Editing a minibinder against a cupredoxin family copper-binding protein

The starting design is a helical minibinder of 63 residues that rests against the surface loops of its target, a cupredoxin family copper-binding protein from the Terrabacteria group of bacteria. All structures and effects described here come from computer prediction, and none has been confirmed by experiment.

The target sequence, which may be one domain of the protein: MVLLAGCRAPAPTPTPQPSPTATLAPTPGPSPTAAPTSPPTPAPSAQQVSIEGFAFSPQTITVARGTTVVLTNKDAVPHTVTSDDSVFDSGSLAQGATYSYIFDQSGTFTYYCAFHPYMKGTVIVQ

The starting binder sequence: QYKFKSKEDEIRYIITLILIDILKEAVENGADKSIARRIYIAIAMNAPEPVVERLKELKKLIQ

Backbone model:
């Protein structure tokens, strides 16, 4: 009777390895848990901005709505990420510290460092 | 020529330049680099824009 040929379970292993087909052990890629049919959901993406040399780099970025922007201070001196419209403010970021903000509204968002107001950046959200 | 927004900004610029020159000389004469980096941060904390390029050069000297 061949219908029971698969009754032999693949052992979950004397070795560490789980079953290959049932294993979701690795995180599947980013999901959208989206239905397969076509949501244009890019997974929430992350855009990096470096704070270094008394500047934001890139100085201007263009992102889709829902993008997370991650800013990292690489300078020895502290900096801030302070929005001109008071929508976000990282406070003081020591060297190596990061600040993340999710841009979910279309528009142009400018920001600066409160310690060095001549340091300016722009996020364009489409 | 850089145009300062106020007399206070011009004075802060001049003082910052003097501090940069003092720290540079100290480092060139063998000042402890760990101490020099801490002084660098104090000078740079609210540094006016016209000194930024000098600060970047000084940081290379201190490492």
């Amino acid at each position: 009777m061949v219908l029971l040929a698969g009754c032999r379970a693949p052992a979950p292993t004397p070795t560490p390895q789980p079953s290959p087909t049932a294993t979701l052990a690795p995180t599947p890629g980013p999901s959208p848990t989206a239905a397969p049919t076509s949501p244009p959901t890019p997974a929430p993406s992350a855009q990096q901005v470096s704070i270094e040399g008394f500047a934001f780099s890139p100085q201007t970025i263009t992102v889709a709505r829902g993008t997370t922007v991650v800013l990292t201070n690489k300078d020895a001196v502290p900096h801030t990420v302070t929005s001109d419209d008071s929508v976000f403010d990282s406070g003081s970021l020591a060297q190596g510290a990061t600040y993340s903000y999710i841009f979910d509204q279309s528009g142009t968002f400018t920001y600066y460092c409160a310690f060095h107001p001549y340091m300016k950046g722009t996020v364009i959200v489409q | 020529q850089y145009k300062f927004k106020s007399k206070e900004d011009e004075i802060r610029y001049i003082i910052t330049l003097i501090l940069i020159d003092i720290l540079k000389e100290a480092v060139e004469n063998g000042a402890d680099k760990s101490i020099a980096r801490r002084i660098y941060i104090a000078i740079a904390m609210n540094a006016p824009e016209p000194v930024v390029e000098r600060l970047k050069e000084l940081k290379k000297l201190i490492q």

The binder meets the target with its second helix, its third helix and the loop between them. On the second helix, I41 lies against target A76 and V77, while A44 touches V77 and hydrogen bonds through its backbone to target H116. In the loop, M45 covers target P78 and F115, and the backbones of M45 and A47 bond to target H116 and Y118, respectively. On the third helix, E49 and V52 rest on target Y118, and V52 and L55 on target F54. Each variant is made from, and compared with, the best design so far, called the parent sequence.

We begin with K59->E on the binder's third helix, where the lysine only grazes target A76. Predicted binding goes up. The glutamate hydrogen bonds to the backbone of A76, and binder R37 gains a hydrogen bond to target Q95. E59 also sits near target D75, a like charge, but the new bonds probably outweigh that repulsion. A carboxylate can accept a hydrogen bond from a backbone amide, which lysine cannot do. E59 enters the parent sequence.

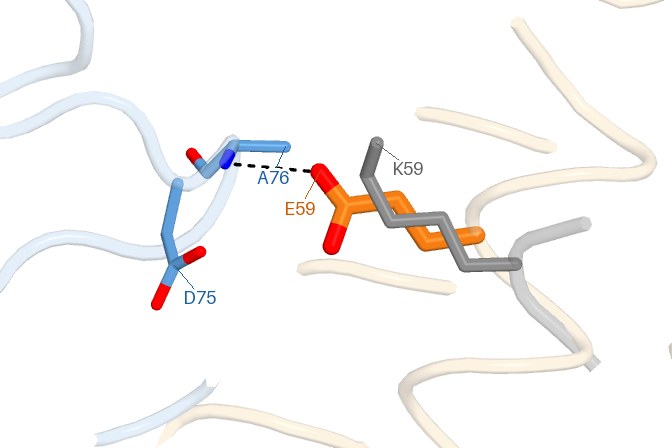
K59->E beside target D75 and A76, with the old side chain in gray, the new one in orange and the target's residues in blue. Dashes in these pictures mark polar contacts in a single prediction; only those that persist from model to model count as bonds in the text.

The next variant combines E49->K and L55->V on the third helix, where E49 rests on target Y118 and L55 on target F54. With these edits, the model predicts looser binding. Both new residues keep the same partners, and binder K56 now reaches F54, but binder I41 loses touch with target A76. The shorter valine may cover F54 less well, though the charge reversal at 49 could also contribute. Neither edit is kept.

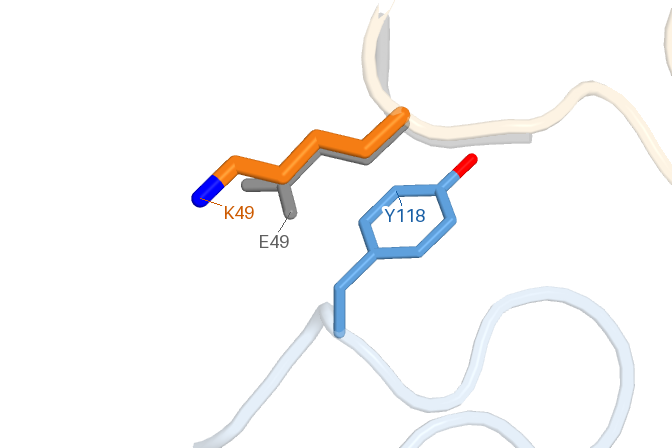
E49->K next to target Y118.

A44->M lengthens a second-helix residue that touches target V77 and bonds through its backbone to H116. This is expected to make the binder far less potent than the parent sequence. The model no longer finds a reliable way to place it on the target. A likely reason is that alanine fits where the two proteins come very close, leaving no room for methionine. A44 stays.

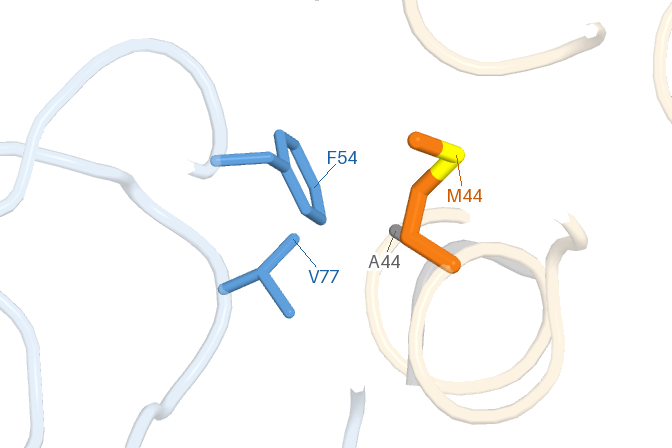
A44->M with target F54 and V77.

N46->W puts a large aromatic ring in the binder's loop, where the asparagine just brushes target F115 and H116. Against the parent sequence, predicted binding is about equivalent. The tryptophan does settle against F115, but an added contact need not bring a gain, perhaps because this one lies at the rim of the interface. The edit is not carried forward.

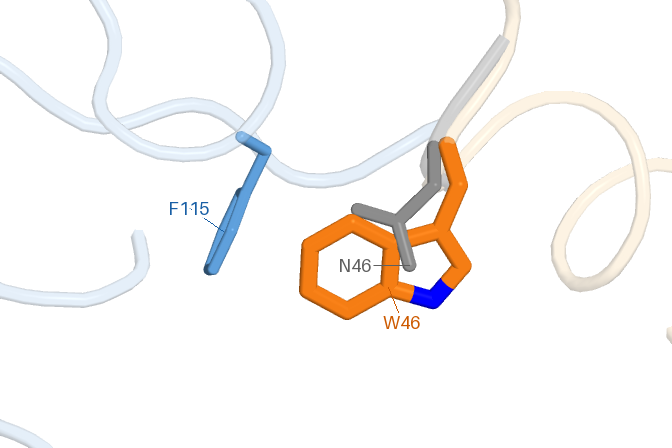
N46->W beside target F115.

A44->V returns to the alanine that meets target V77 and H116, this time with a smaller increase in size. The prediction places it far below the parent sequence, and no dependable bound arrangement emerges. Valine branches right next to the backbone and is also less comfortable in a helix than alanine. Taken with the methionine result, this suggests that position 44 has almost no spare room. The alanine is retained.

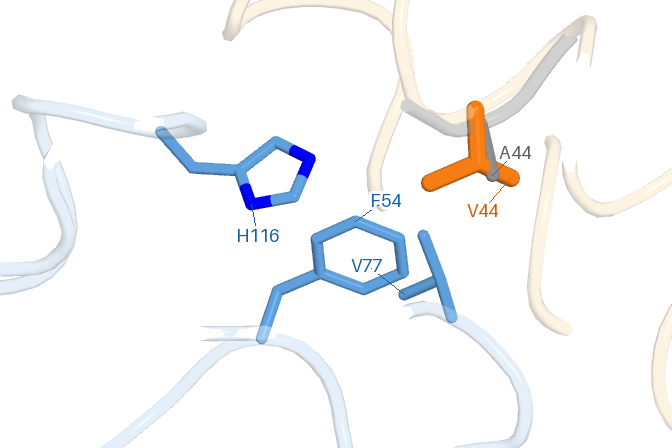
A44->V, laid onto the earlier design's pose, with target F54, V77 and H116.

N46->Q adds one carbon to the loop asparagine that lightly touches target F115 and H116. It seems to leave predicted affinity intact. The glutamine makes no lasting contact with the target. Since neither gaining a contact with tryptophan nor lacking one with glutamine matters much, this side chain probably contributes little. The parent sequence keeps N46.

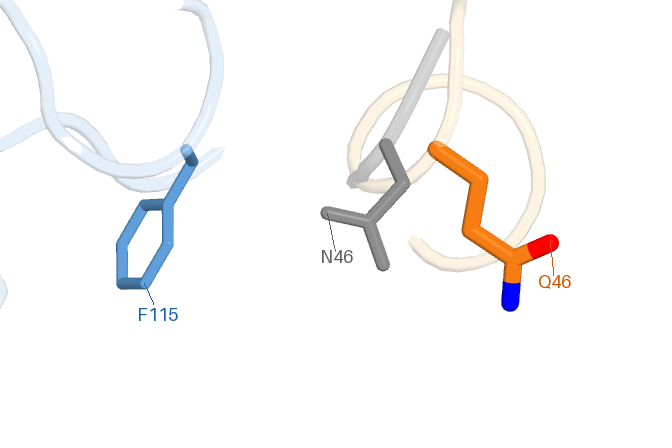
N46->Q near target F115.

M45->Y changes the neighboring loop residue, which in the parent sequence spreads over target V77, P78 and F115 and makes a backbone bond to H116. Computed binding drops sharply. The tyrosine preserves the F115 contact and the backbone bond but gives up V77 and P78. Methionine's flexible chain can probably follow this uneven nonpolar surface in a way that a rigid ring cannot. M45 remains.

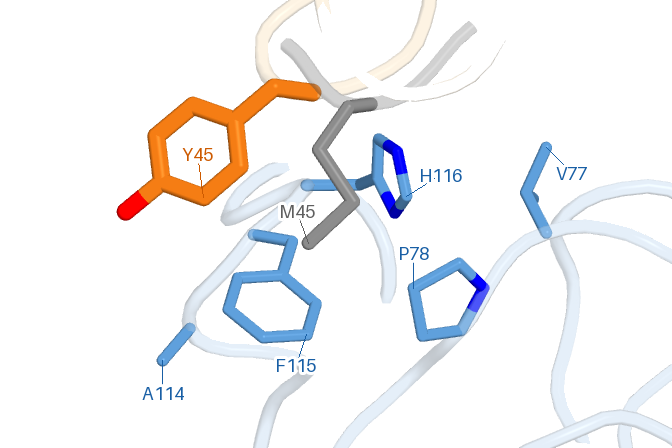
M45->Y among target V77, P78, A114, F115 and H116.

L55->E places a charge on the third helix, where the leucine lies against target F54. If we introduce it, the prediction is much looser binding, and the binder's position on the target becomes uncertain. Burying a carboxylate against a phenylalanine ring would strip away its water without supplying a polar partner, which plausibly explains the loss. The leucine is kept.

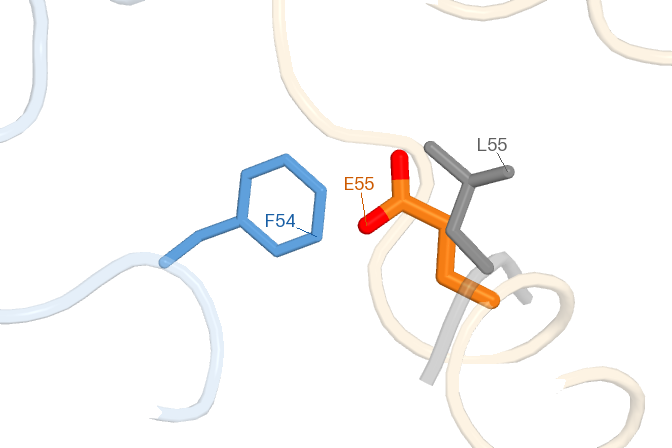
L55->E, laid onto the earlier design's pose, facing target F54.

S34->E and R37->K come together on the second helix. S34 has no persistent target contact, and R37 hydrogen bonds to target Q95. The pair is predicted to make the binder more potent. K37 keeps the bond to Q95, E34 stays clear of the target, and in the binder's loop the backbone bond to target H116 passes from M45 to N46. These small changes do not clearly explain the gain, and neither edit can be credited alone. Both join E59 in the parent sequence.

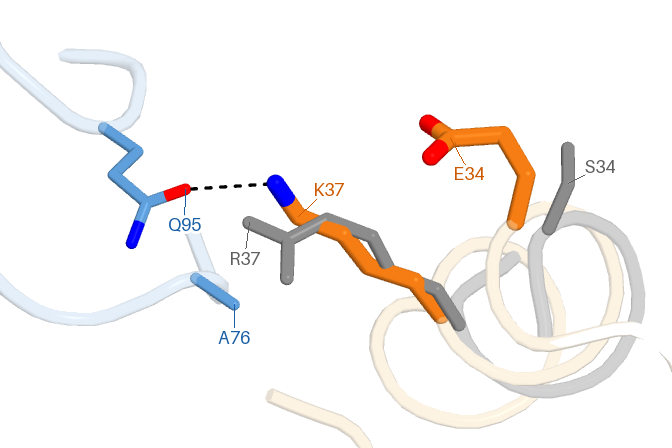
R37->K and S34->E, with target A76 and Q95.

I14->F and I18->E alter the binder's first helix, where neither isoleucine holds a contact with the target. Against the new parent sequence, predicted binding is far weaker. The new residues also stay off the target, while binder M45 picks up target V77 and binder N46 loses its backbone bond to H116. The effect is presumably indirect, perhaps through disturbed packing within the binder. Both edits are dropped.

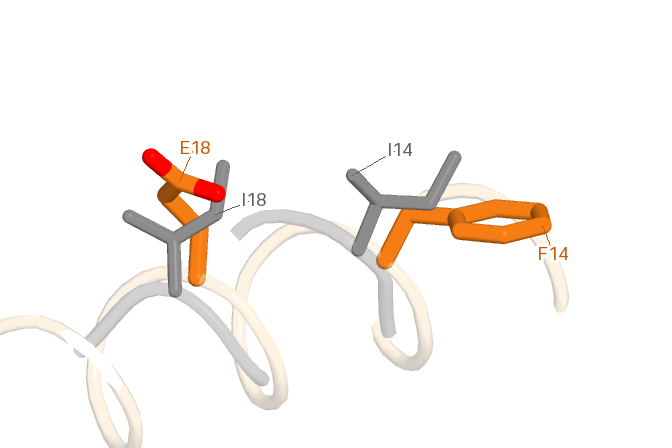
I14->F and I18->E, with no target residue close enough to be drawn.

Another first-helix variant pairs D9->E with I18->E, again at positions with no regular target contact. The model ranks it far below the parent sequence. Neither glutamate reaches the target. Binder M45 gains target V77 and takes back the H116 backbone bond from N46. The shared I18->E edit is a natural suspect, but paired edits cannot establish that. The parent sequence is unchanged.

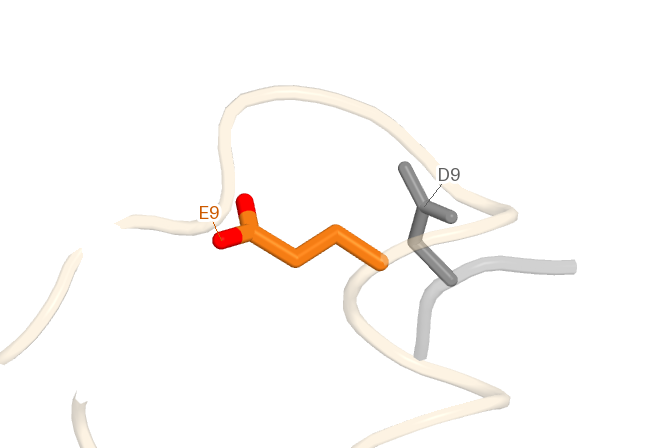
D9->E, which has no target residue near enough to show.

A47->L and E59->G change two separate parts of the interface. The backbone of loop residue A47 bonds to target Y118, and E59 touches target A76 and bonds to its backbone, close to D75. Together the edits seem to diminish predicted affinity greatly, leaving no trustworthy model of the complex. Leucine may crowd the loop, while glycine removes the side chain that bonds to A76 and tends to weaken a helix. Either could be responsible, and neither is adopted.

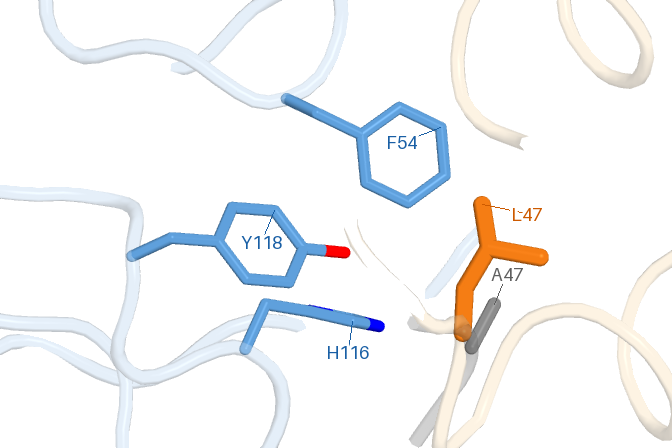
A47->L with target F54, H116 and Y118.

P48->T and L55->V replace a loop proline that skims target Y118 and the leucine that rests on target F54. Predicted binding goes down. T48 still only skims Y118, and V55 still meets F54. Binder M45 gains target V77, and the H116 backbone bond moves from N46 to M45. Both variants containing V55 fall short, which fits a preference for leucine's longer reach, although each carries a second edit. Here, losing proline's rigidity may also matter. P48 and L55 stay.

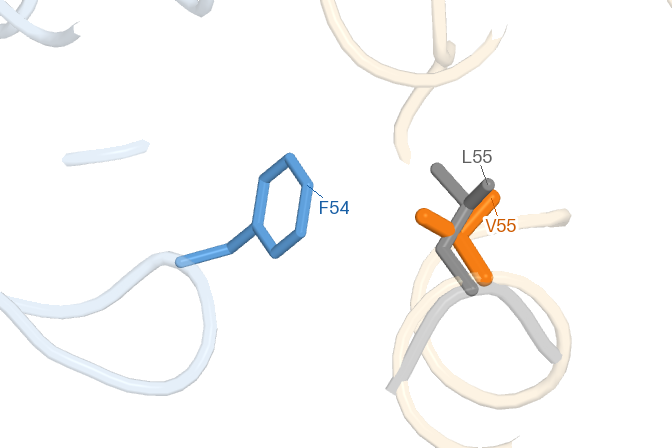
L55->V against target F54.

M45->P is combined with E59->M. In the parent sequence, M45 covers target P78 and F115, and E59 lies against target A76 and bonds to its backbone. With these edits, we should expect much looser binding, and the model cannot settle on a bound position. Proline would shorten the reach at 45 and constrain the loop's backbone, while methionine at 59 cannot replace the carboxylate's hydrogen bond. Their shares of the loss cannot be separated, and both are discarded.

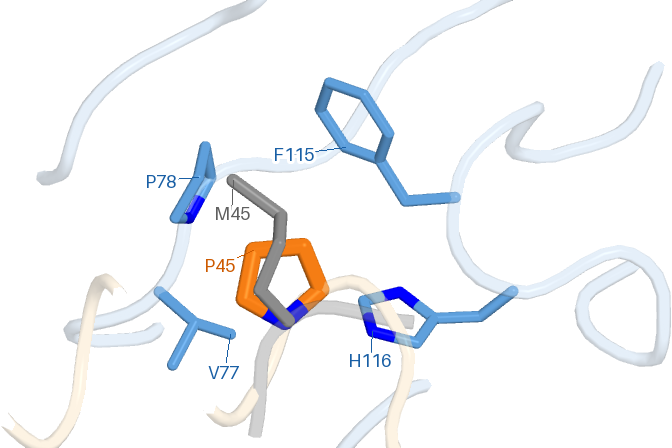
M45->P with target V77, P78, F115 and H116.

K37->R restores the original arginine on the second helix, and N46->R adds another in the loop. K37 bonds to target Q95, and the backbone of N46 to target H116. The binder is predicted to be about as potent as the parent sequence. R37 keeps the Q95 bond and also touches target A76. R46 only brushes target A114, F115 and H116, and binder M45 takes over the backbone bond to H116. Unless the edits offset each other, either long basic residue appears to serve at 37, and 46 again looks tolerant. Neither edit is carried forward.

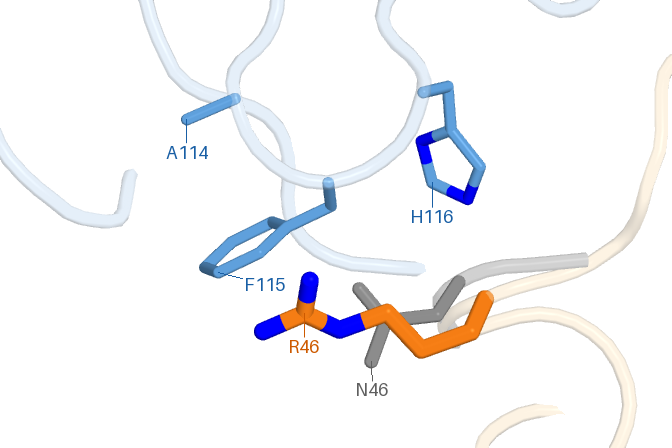
N46->R near target A114, F115 and H116.

I18->E now appears alone, replacing a first-helix isoleucine that makes no stable target contact. Against the parent sequence, predicted binding is weaker. E18 does not contact the target either, yet binder M45 gains target V77 and the H116 backbone bond shifts from N46 to M45. The isoleucine may support the binder's own fold, a job poorly suited to a charged residue. The loss is smaller than when I14->F or D9->E accompanies it, so those edits may add to the damage. I18 is retained.

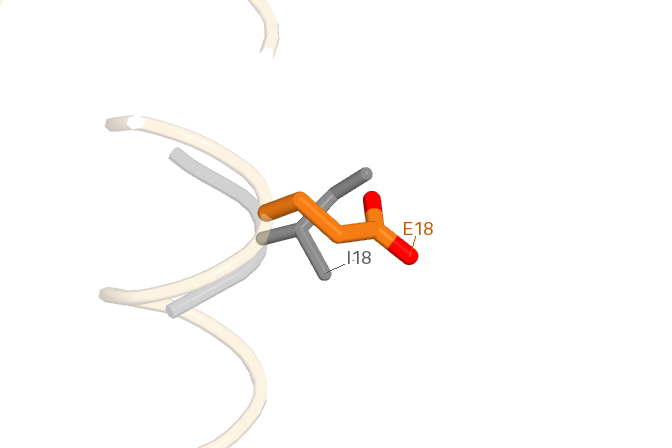
I18->E, too far from the target for any of its residues to be drawn.

E10->L swaps a charged residue for a nonpolar one on the first helix, where the glutamate does not engage the target. The prediction puts it roughly level with the parent sequence. L10 likewise stays off the target, though binder I41 gains a contact with target V77. This position probably has little bearing on the interface, and the edit is not kept.

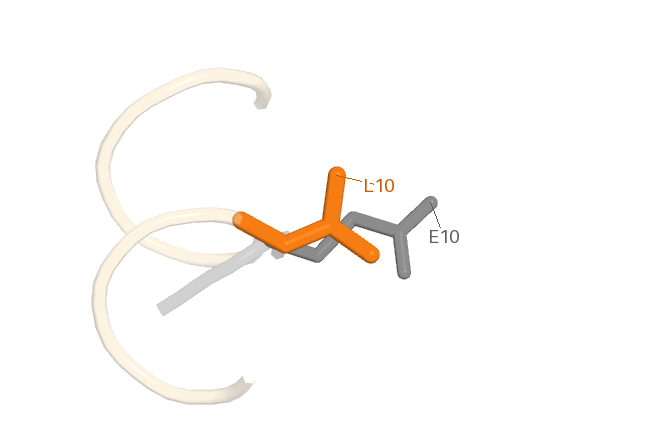
E10->L, with no target residue in drawing range.

I62->L exchanges one nonpolar residue for its isomer at the end of the third helix, where the isoleucine has no sustained target contact. Predicted affinity seems essentially unchanged. The leucine makes no such contact either, and its similar size likely preserves any packing within the binder. The parent sequence keeps I62.

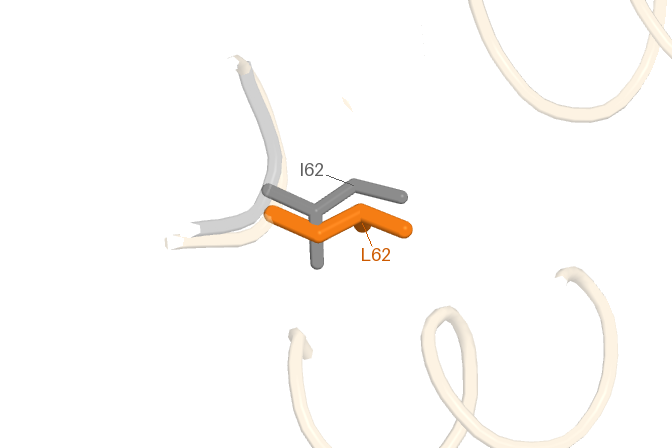
I62->L, with no target residue close enough to appear.

The best design overall carries S34->E, R37->K and K59->E. It is predicted to bind far better than the starting design, and its interface is modelled with confidence.

The final binder sequence: QYKFKSKEDEIRYIITLILIDILKEAVENGADKEIAKRIYIAIAMNAPEPVVERLKELEKLIQ

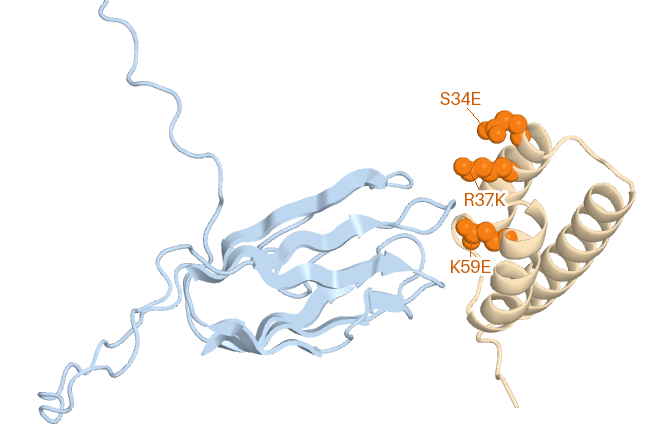
The whole final complex, with the target in pale blue, the binder in pale orange and the side chains that differ from the start as orange spheres.

The predictions favor a binder that fits closely over this target's nonpolar loop residues and secures that fit with hydrogen bonds. At the center, they favor a small alanine at binder position 44 against target V77, and a flexible methionine at 45 over target P78 and F115. The backbones of binder A44, N46 and A47 bond to target H116 and Y118, while the side chain at 46 can vary. Leucine is the preferred residue at binder position 55, where it joins V52 and K56 around target F54. Binder E49 and V52 cover target Y118, and binder Y40 and I41 cover target A76.

Among the polar contacts, the predictions favor glutamate at binder position 59, bonding to the backbone of target A76 despite nearby D75, and lysine or arginine at 37, bonding to target Q95. They weigh against extra bulk at 44, a rigid tyrosine ring at 45, a negative charge at 55 and, less certainly, a shorter side chain there. They also favor keeping isoleucine over glutamate at 18, even though that position makes no steady contact with the target.